Design review of a minibinder against a cyclic nucleotide-binding domain-containing protein

Target, from Gammaproteobacteria: MTDTANLLLLSSLGGELTEEEAAVLGNIMTPRELADGDYLIVQGTSDDSLHVLLEGKLEVVKSTGGGDVAGLAVLREGDLAGELSFIDSHEHTVGLRALCRCRILSLKREDFENVIDEHPQIVYKVMRAIARSTHRIVHRMNSEFIELNNYIFKQHGRY

Starting binder, 65 residues: GRREEAERAIRKAESLEKFLERLYPRIYKKYKDTDKAPELKEFFEETLAFLRRIKEEAKRLKRRQ

A model of the two together, with the target as the first chain:
Amino acid sequence: MTDTANLLLLSSLGGELTEEEAAVLGNIMTPRELADGDYLIVQGTSDDSLHVLLEGKLEVVKSTGGGDVAGLAVLREGDLAGELSFIDSHEHTVGLRALCRCRILSLKREDFENVIDEHPQIVYKVMRAIARSTHRIVHRMNSEFIELNNYIFKQHGRY
Amino acid sequence: GRREEAERAIRKAESLEKFLERLYPRIYKKYKDTDKAPELKEFFEETLAFLRRIKEEAKRLKRRQ
């Protein structure tokens, strides 16, 4: 099993993949390296690609008008990016800027679709991995809201 | 903020649903007479159900903002 396949199994993309499936997927992905300050994703563009951050940190940035950009969040090792462009060619609504040297694996939608007929389970498992990544964000925000409500109710209910 | 993230999650779930609905007839056509057919149908149905749940959770979160 290749180093690429091992890194995929550990990423958000690989949660349901077998070792063989990760090897197939890894063989159709392209490694990239970014220097500090390089952009993986430029706001307003579309690259039809899903990106996996293997090493390093990426800052989510958005133009604020007047030439300034604002940092909104930081992606960590194992995180995914570019899901909407990958699925539907949507323009990126944010940019991704490297905060250090980064290692990236990139998957073009065309290359992914070429394996559908031979490996339909890989396709579904990747789609579920994207869905799980999305759900984790929603679930975290919803849990924070529920925890606040539970705290308020417990204070009132214990009086 | 949280409203923007909830809206992004809804868009992702909707895009994934459309993608899976486009793919399933192609996969079904190829695998319908094989012993993989039940498993592939289950994957499709479970994934769609999960995406609907994500959208419902995100819509509730958006309304609370």
């Amino acid at each position: 099993m290749t180093d690429t396949a091992n890194l995929l199994l550990l990423s958000s993309l690989g949660g349901e993949l077998t070792e063989e499936e990760a090897a197939v997927l890894g063989n159709i992905m392209t490694p990239r390296e970014l220097a500090d300050g390089d952009y993986l994703i430029v706001q307003g563009t579309s690259d039809d690609s899903l990106h996996v951050l293997l090493e390093g940190k990426l800052e989510v940035v958005k133009s604020t008008g007047g030439g300034d950009v604002a940092g909104l969040a930081v992606l960590r090792e194992g995180d995914l990016a570019g899901e909407l462009s990958f699925i539907d060619s949507h323009e990126h609504t944010v940019g991704l800027r490297a905060l250090c040297r980064c290692r990236i694996l990139s998957l073009k939608r065309e290359d992914f679709e070429n394996v559908i007929d031979e490996h339909p389970q890989i396709v579904y498992k990747v789609m579920r991995a994207i869905a799980r990544s999305t759900h984790r964000i929603v679930h975290r925000m919803n849990s924070e809201f529920i925890e606040l409500n539970n705290y308020i109710f417990k204070q009132h209910g214990r009086y | 903020g949280r409203r923007e993230e909830a809206e992004r999650a809804i868009r992702k779930a909707e895009s994934l649903e459309k993608f899976l609905e486009r793919l399933y007839p192609r996969i079904y056509k190829k695998y319908k007479d094989t012993d993989k057919a039940p498993e592939l149908k289950e994957f499709f149905e479970e994934t769609l159900a999960f995406l609907r749940r994500i959208k419902e959770e995100a819509k509730r979160l958006k309304r609370r903002q």

The site is mostly helical. The target offers a hydrophobic surface that includes Ile87, Phe112, Ile116, Pro120, Tyr124 and Met127, bordered by acidic Glu83, Glu113 and Asp117 and by polar Gln121 and Arg128. The binder lays two helices across it, reaching as far as target Met141 and Phe145.

All structures and binding effects described here are computed, not measured. Each step mutates the working design, meaning the best binder so far, and mutations carry forward only when the step improves on it.

In step 1, the variant with p.Lys12Asn, p.Ile27Met, p.Leu40Val and p.Arg64Tyr is predicted to bind far worse. Binder Asn12 gains a hydrogen bond to target Thr134 but gives up the salt bridge to Glu83. Binder Met27 loses target Ile116, and the shorter Val40 no longer reaches target Pro120 or Tyr124. Any of these losses could contribute.

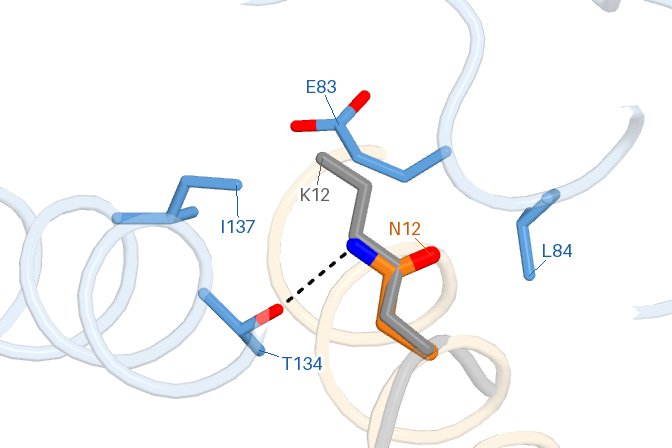
The p.Lys12Asn mutation (old side chain gray, new orange) is shown with target Glu83, Leu84, Thr134 and Ile137 (blue). The close-ups each come from a single predicted structure, whose polar contacts are dashed; a bond that most other predictions lack is treated as absent in the text.

If p.Glu5Asn, p.Arg11Ser, p.Arg26Lys and p.Arg64Lys are introduced in step 2, binding is expected to weaken sharply. Although both lysines preserve the charge, binder position 26 loses its salt bridge to target Asp117, and position 64 leaves target Phe145. Arginine's reach and flat guanidinium group may matter, but neither swap is tested alone.

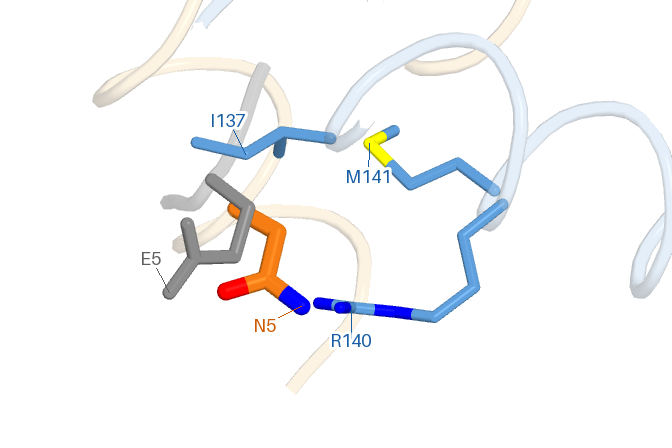
The p.Glu5Asn mutation with target Ile137, Arg140 and Met141.

Step 3 sets p.Ile27Arg against the working design: the variant binds far more weakly in the prediction. Binder Ile27 rests against target Ile116, Pro120 and Tyr124. The variant has no reliably modelled pose, so it is only an inference that this hydrophobic patch rejects a charge.

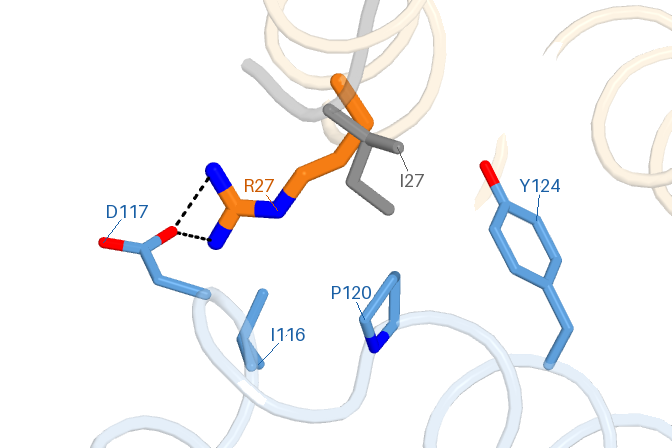
The p.Ile27Arg mutation with target Ile116, Asp117, Pro120 and Tyr124.

Once p.Phe43Asn is introduced in step 4, the design is predicted to become a much tighter binder. On the binder's second helix, phenylalanine lies against target Gln121, Tyr124 and Arg128. Asparagine still touches that tyrosine and hydrogen bonds to both it and the arginine, suggesting that a small amide suits these polar groups better than a bulky ring. This variant becomes the working design.

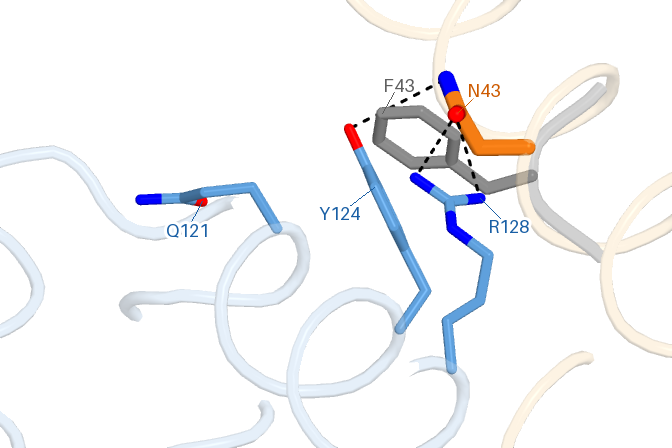
The p.Phe43Asn mutation with target Gln121, Tyr124 and Arg128.

My read on step 5, with p.Lys12Asn, p.Tyr31Met, p.Thr47Tyr and p.Arg64Met, is a large loss in predicted affinity. Binder Tyr47 spreads over target Tyr124, Met127, Arg128 and Ala131. However, the salt bridge to target Glu83 disappears, as do hydrogen bonds from binder positions 31, 43 and 64, and the added packing apparently cannot compensate.

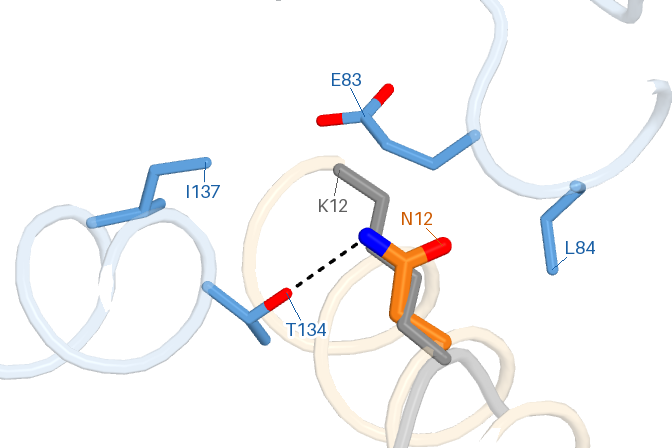
The p.Lys12Asn mutation with target Glu83, Leu84, Thr134 and Ile137.

In step 6, the variant with p.Leu20Arg, p.Leu23Phe, p.Leu40Ala and p.Arg64Phe is computed to bind far worse. Binder Arg20 brings a charge beside hydrophobic target Met127, a plausible cost. Binder Ala40 also withdraws from the interface, and Phe64 cannot keep the hydrogen bond to target Asn142.

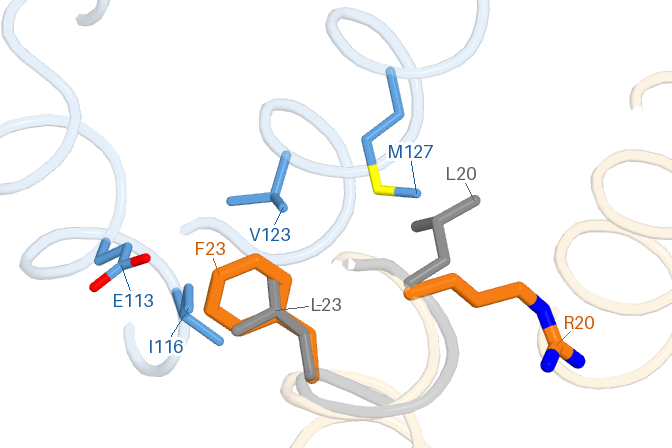
The p.Leu23Phe and p.Leu20Arg mutations with target Glu113, Ile116, Val123 and Met127.

If p.Lys12Leu is introduced in step 7, predicted binding stays about the same. Leucine trades the salt bridge with target Glu83 for broader packing that takes in Ile130. Binder Arg8 pairs with that glutamate instead, which may explain the even result. The working design keeps Lys12.

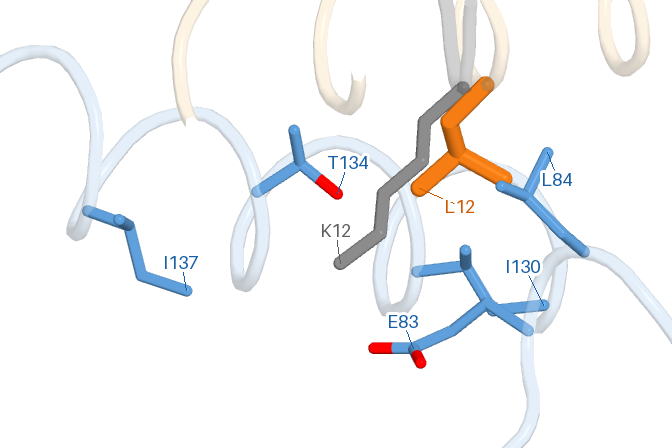
The p.Lys12Leu mutation with target Glu83, Leu84, Ile130, Thr134 and Ile137.

Step 8 sets p.Ala9Gly, p.Phe19Trp, p.Leu23Phe and p.Leu40Val against the working design: modelled binding is far weaker. Binder Trp19 reaches target Phe86 but loses Ile87 and Arg109, while binder Val40 only grazes target Tyr124. The larger rings may fit poorly and glycine may destabilize the first helix, though these effects cannot be separated.

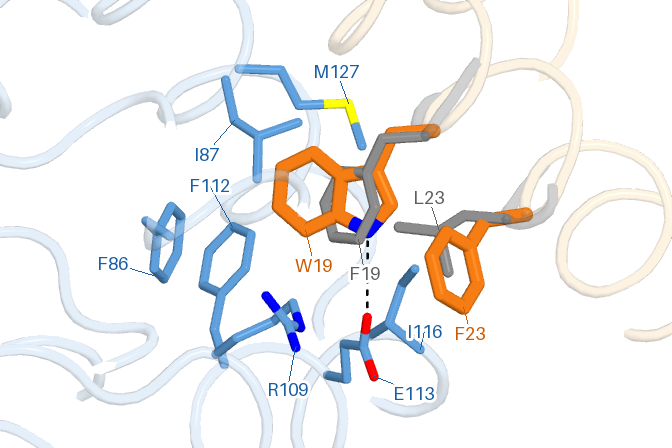
The p.Phe19Trp and p.Leu23Phe mutations with target Phe86, Ile87, Arg109, Phe112, Glu113, Ile116 and Met127.

Once p.Lys12Leu, p.Leu40Tyr, p.Glu46Asp and p.Leu61Met are introduced in step 9, the binder is predicted to be neither tighter nor weaker. Binder Arg8 again pairs with target Glu83, and binder Tyr40 adds contact with target Gln121. Binder Met61 loses target Val138 and Asn142, while position 46 stays off the interface. Gains and losses may cancel, and nothing is kept.

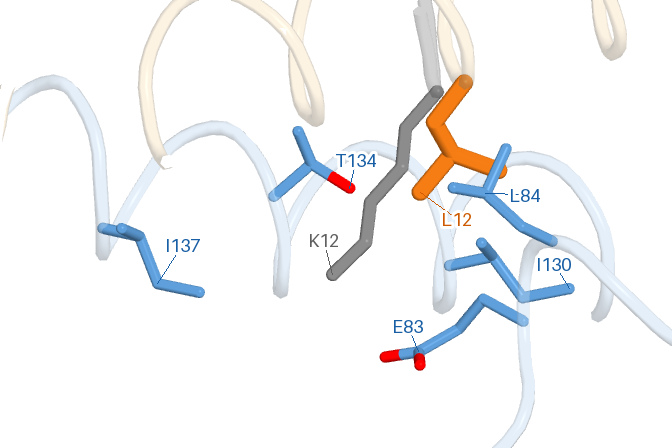
The p.Lys12Leu mutation with target Glu83, Leu84, Ile130, Thr134 and Ile137.

For step 10, with p.Glu5Met, p.Tyr31Ser, p.Leu61Ile and p.Arg64His, my read is a steep drop in computed affinity. Binder Met5 cannot form the working design's salt bridge to target Arg140, and binder Ile61 loses target Val138. Neither Ser31 nor His64 holds a steady contact, so the binder appears to loosen at both ends of the site.

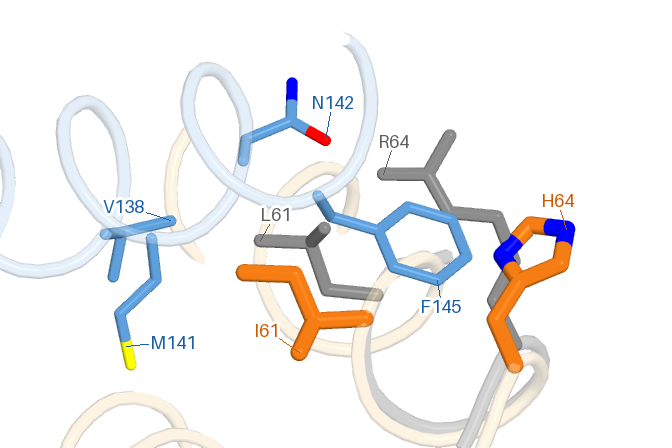
The p.Leu61Ile and p.Arg64His mutations with target Val138, Met141, Asn142 and Phe145.

In step 11, the variant with p.Ile27Tyr, p.Leu40Ala, p.Asn43Ser and p.Leu61Asp is predicted to bind far worse. Binder Tyr27 keeps isoleucine's partners, and Ser43 hydrogen bonds to target Gln121 instead of Tyr124 and Arg128. Binder Ala40 loses its contacts, and Asp61 gives up packing against target Val138, Met141 and Asn142, a largely nonpolar patch that probably suits a carboxylate poorly.

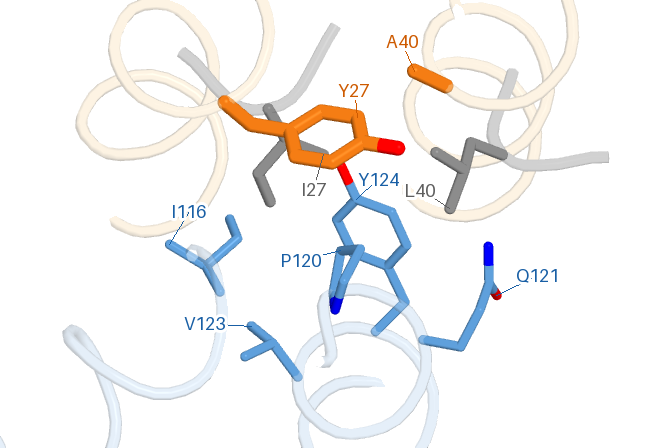
The p.Ile27Tyr and p.Leu40Ala mutations with target Ile116, Pro120, Gln121, Val123 and Tyr124.

If p.Arg8Glu, p.Leu20Val, p.Leu40Tyr and p.Thr47Leu are introduced in step 12, binding is expected to improve. Binder Leu47 exchanges threonine's hydrogen bond to target Arg128 for added packing against Tyr124 and Met127. Binder Val20 stays on that methionine and Phe44 joins it. Binder Tyr40 lies against target Pro120 and Gln121, while binder Glu8 remains peripheral. Better hydrophobic coverage may be the reason, even though binder Asn43 also loses its bond to target Arg128, but no single mutation can take the credit. All four enter the working design.

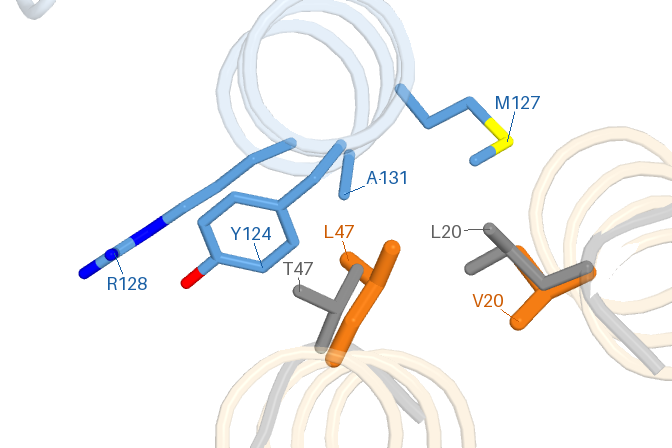
The p.Thr47Leu and p.Leu20Val mutations with target Tyr124, Met127, Arg128 and Ala131.

Step 13 sets p.Ala9Leu against the working design: the two are predicted to bind about equally. Where alanine hardly meets the target, leucine reaches its Ile137 and Val138. That gain is perhaps offset as binder Glu5 loses target Arg140 and binder Leu16 loses target Met127 and Ala131. Alanine stays.

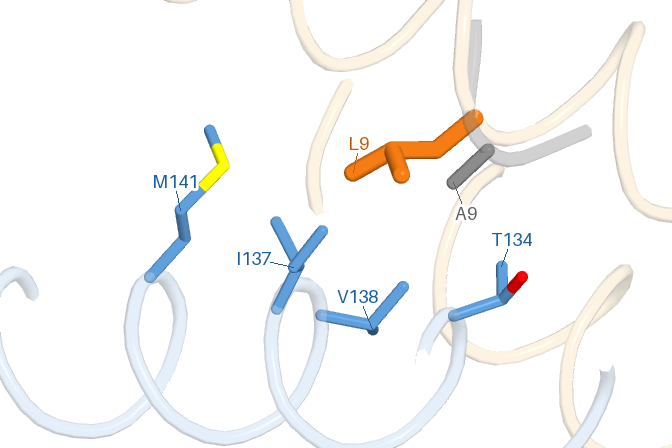
The p.Ala9Leu mutation with target Thr134, Ile137, Val138 and Met141.

Once p.Glu5Lys, p.Lys30Arg, p.Tyr31Lys and p.Arg64Gln are introduced in step 14, the design becomes a weaker binder in the model. Reversing the charge at binder position 5 removes the salt bridge to target Arg140. Binder Arg30 pairs with target Asp117 rather than Glu118, binder Arg26 loses that aspartate, and binder Lys31 misses target Pro120. The cost may be shared among them.

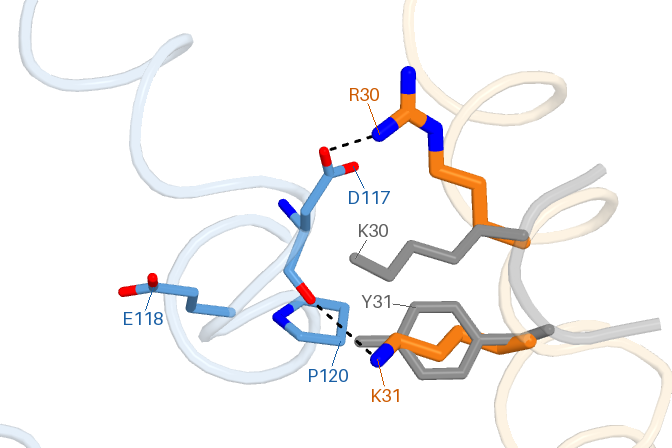
The p.Tyr31Lys and p.Lys30Arg mutations with target Asp117, Glu118 and Pro120.

My read on p.Tyr40Ala, in step 15, is probably no real difference in predicted affinity. Alanine abandons target Pro120 and Gln121, while other contacts shift along the binder's first helix. A large side chain at position 40 seems dispensable here, which cautions against blaming the earlier combined losses on that position. The working design keeps tyrosine.

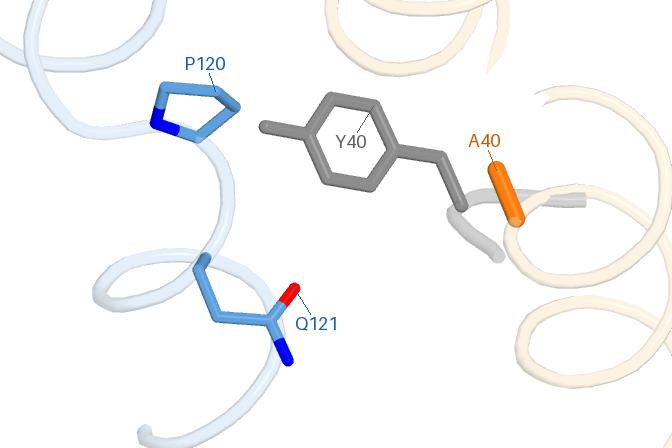
The p.Tyr40Ala mutation with target Pro120 and Gln121.

In step 16, the p.Tyr31Lys variant is predicted to bind worse. Like tyrosine, lysine hydrogen bonds to the backbone of target Asp117 and touches Pro120, so the contacts do not explain the loss. A rigid ring may simply sit better against proline than a flexible, charged chain.

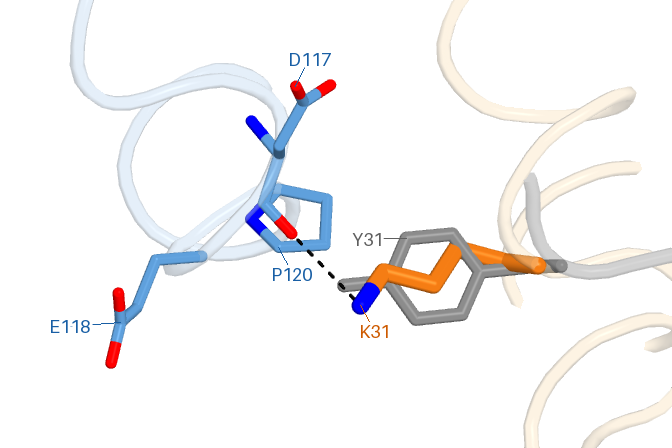
The p.Tyr31Lys mutation with target Asp117, Glu118 and Pro120.

The best design overall comes from step 12 and carries p.Arg8Glu, p.Leu20Val, p.Leu40Tyr, p.Phe43Asn and p.Thr47Leu. It is predicted to bind far better than the starting binder, with a confidently modelled interface.

Final binder: GRREEAEEAIRKAESLEKFVERLYPRIYKKYKDTDKAPEYKENFEELLAFLRRIKEEAKRLKRRQ

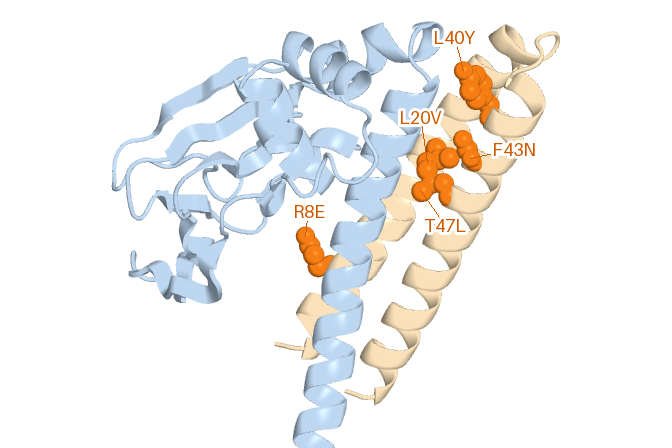
The final complex shows the target in pale blue, the binder in pale orange and the mutated side chains as orange spheres.

The predictions favor a hydrophobic first-helix face, with binder Leu16, Phe19, Val20, Leu23 and Ile27 covering target Ile87, Phe112, Ile116, Pro120 and Met127. On the second helix, they favor nonpolar side chains at binder positions 44 and 47 over target Tyr124 and Met127, continued by binder Phe50, Ile54 and Leu61, though several of these are never varied. The clearest single preference is for polar asparagine over phenylalanine at binder position 43, which ends up against target Tyr124 and hydrogen bonded to Gln121.

Around the rim, the favored design keeps Tyr31 and complementary charges: binder Glu5 meets target Arg140, and binder Lys12, Arg22, Arg26 and Lys30 meet target Glu83, Glu113, Asp117 and Glu118. Binder positions 9, 12 and 40 tolerate some change, although Leu12 is tested only with Arg8 available to replace its salt bridge. The predictions argue directly against arginine at binder position 27 and lysine at 31. Less certainly, from combined mutations, they disfavor charge at 20 or 61, larger rings at 19 and 23, and giving up rim salt bridges without a replacement.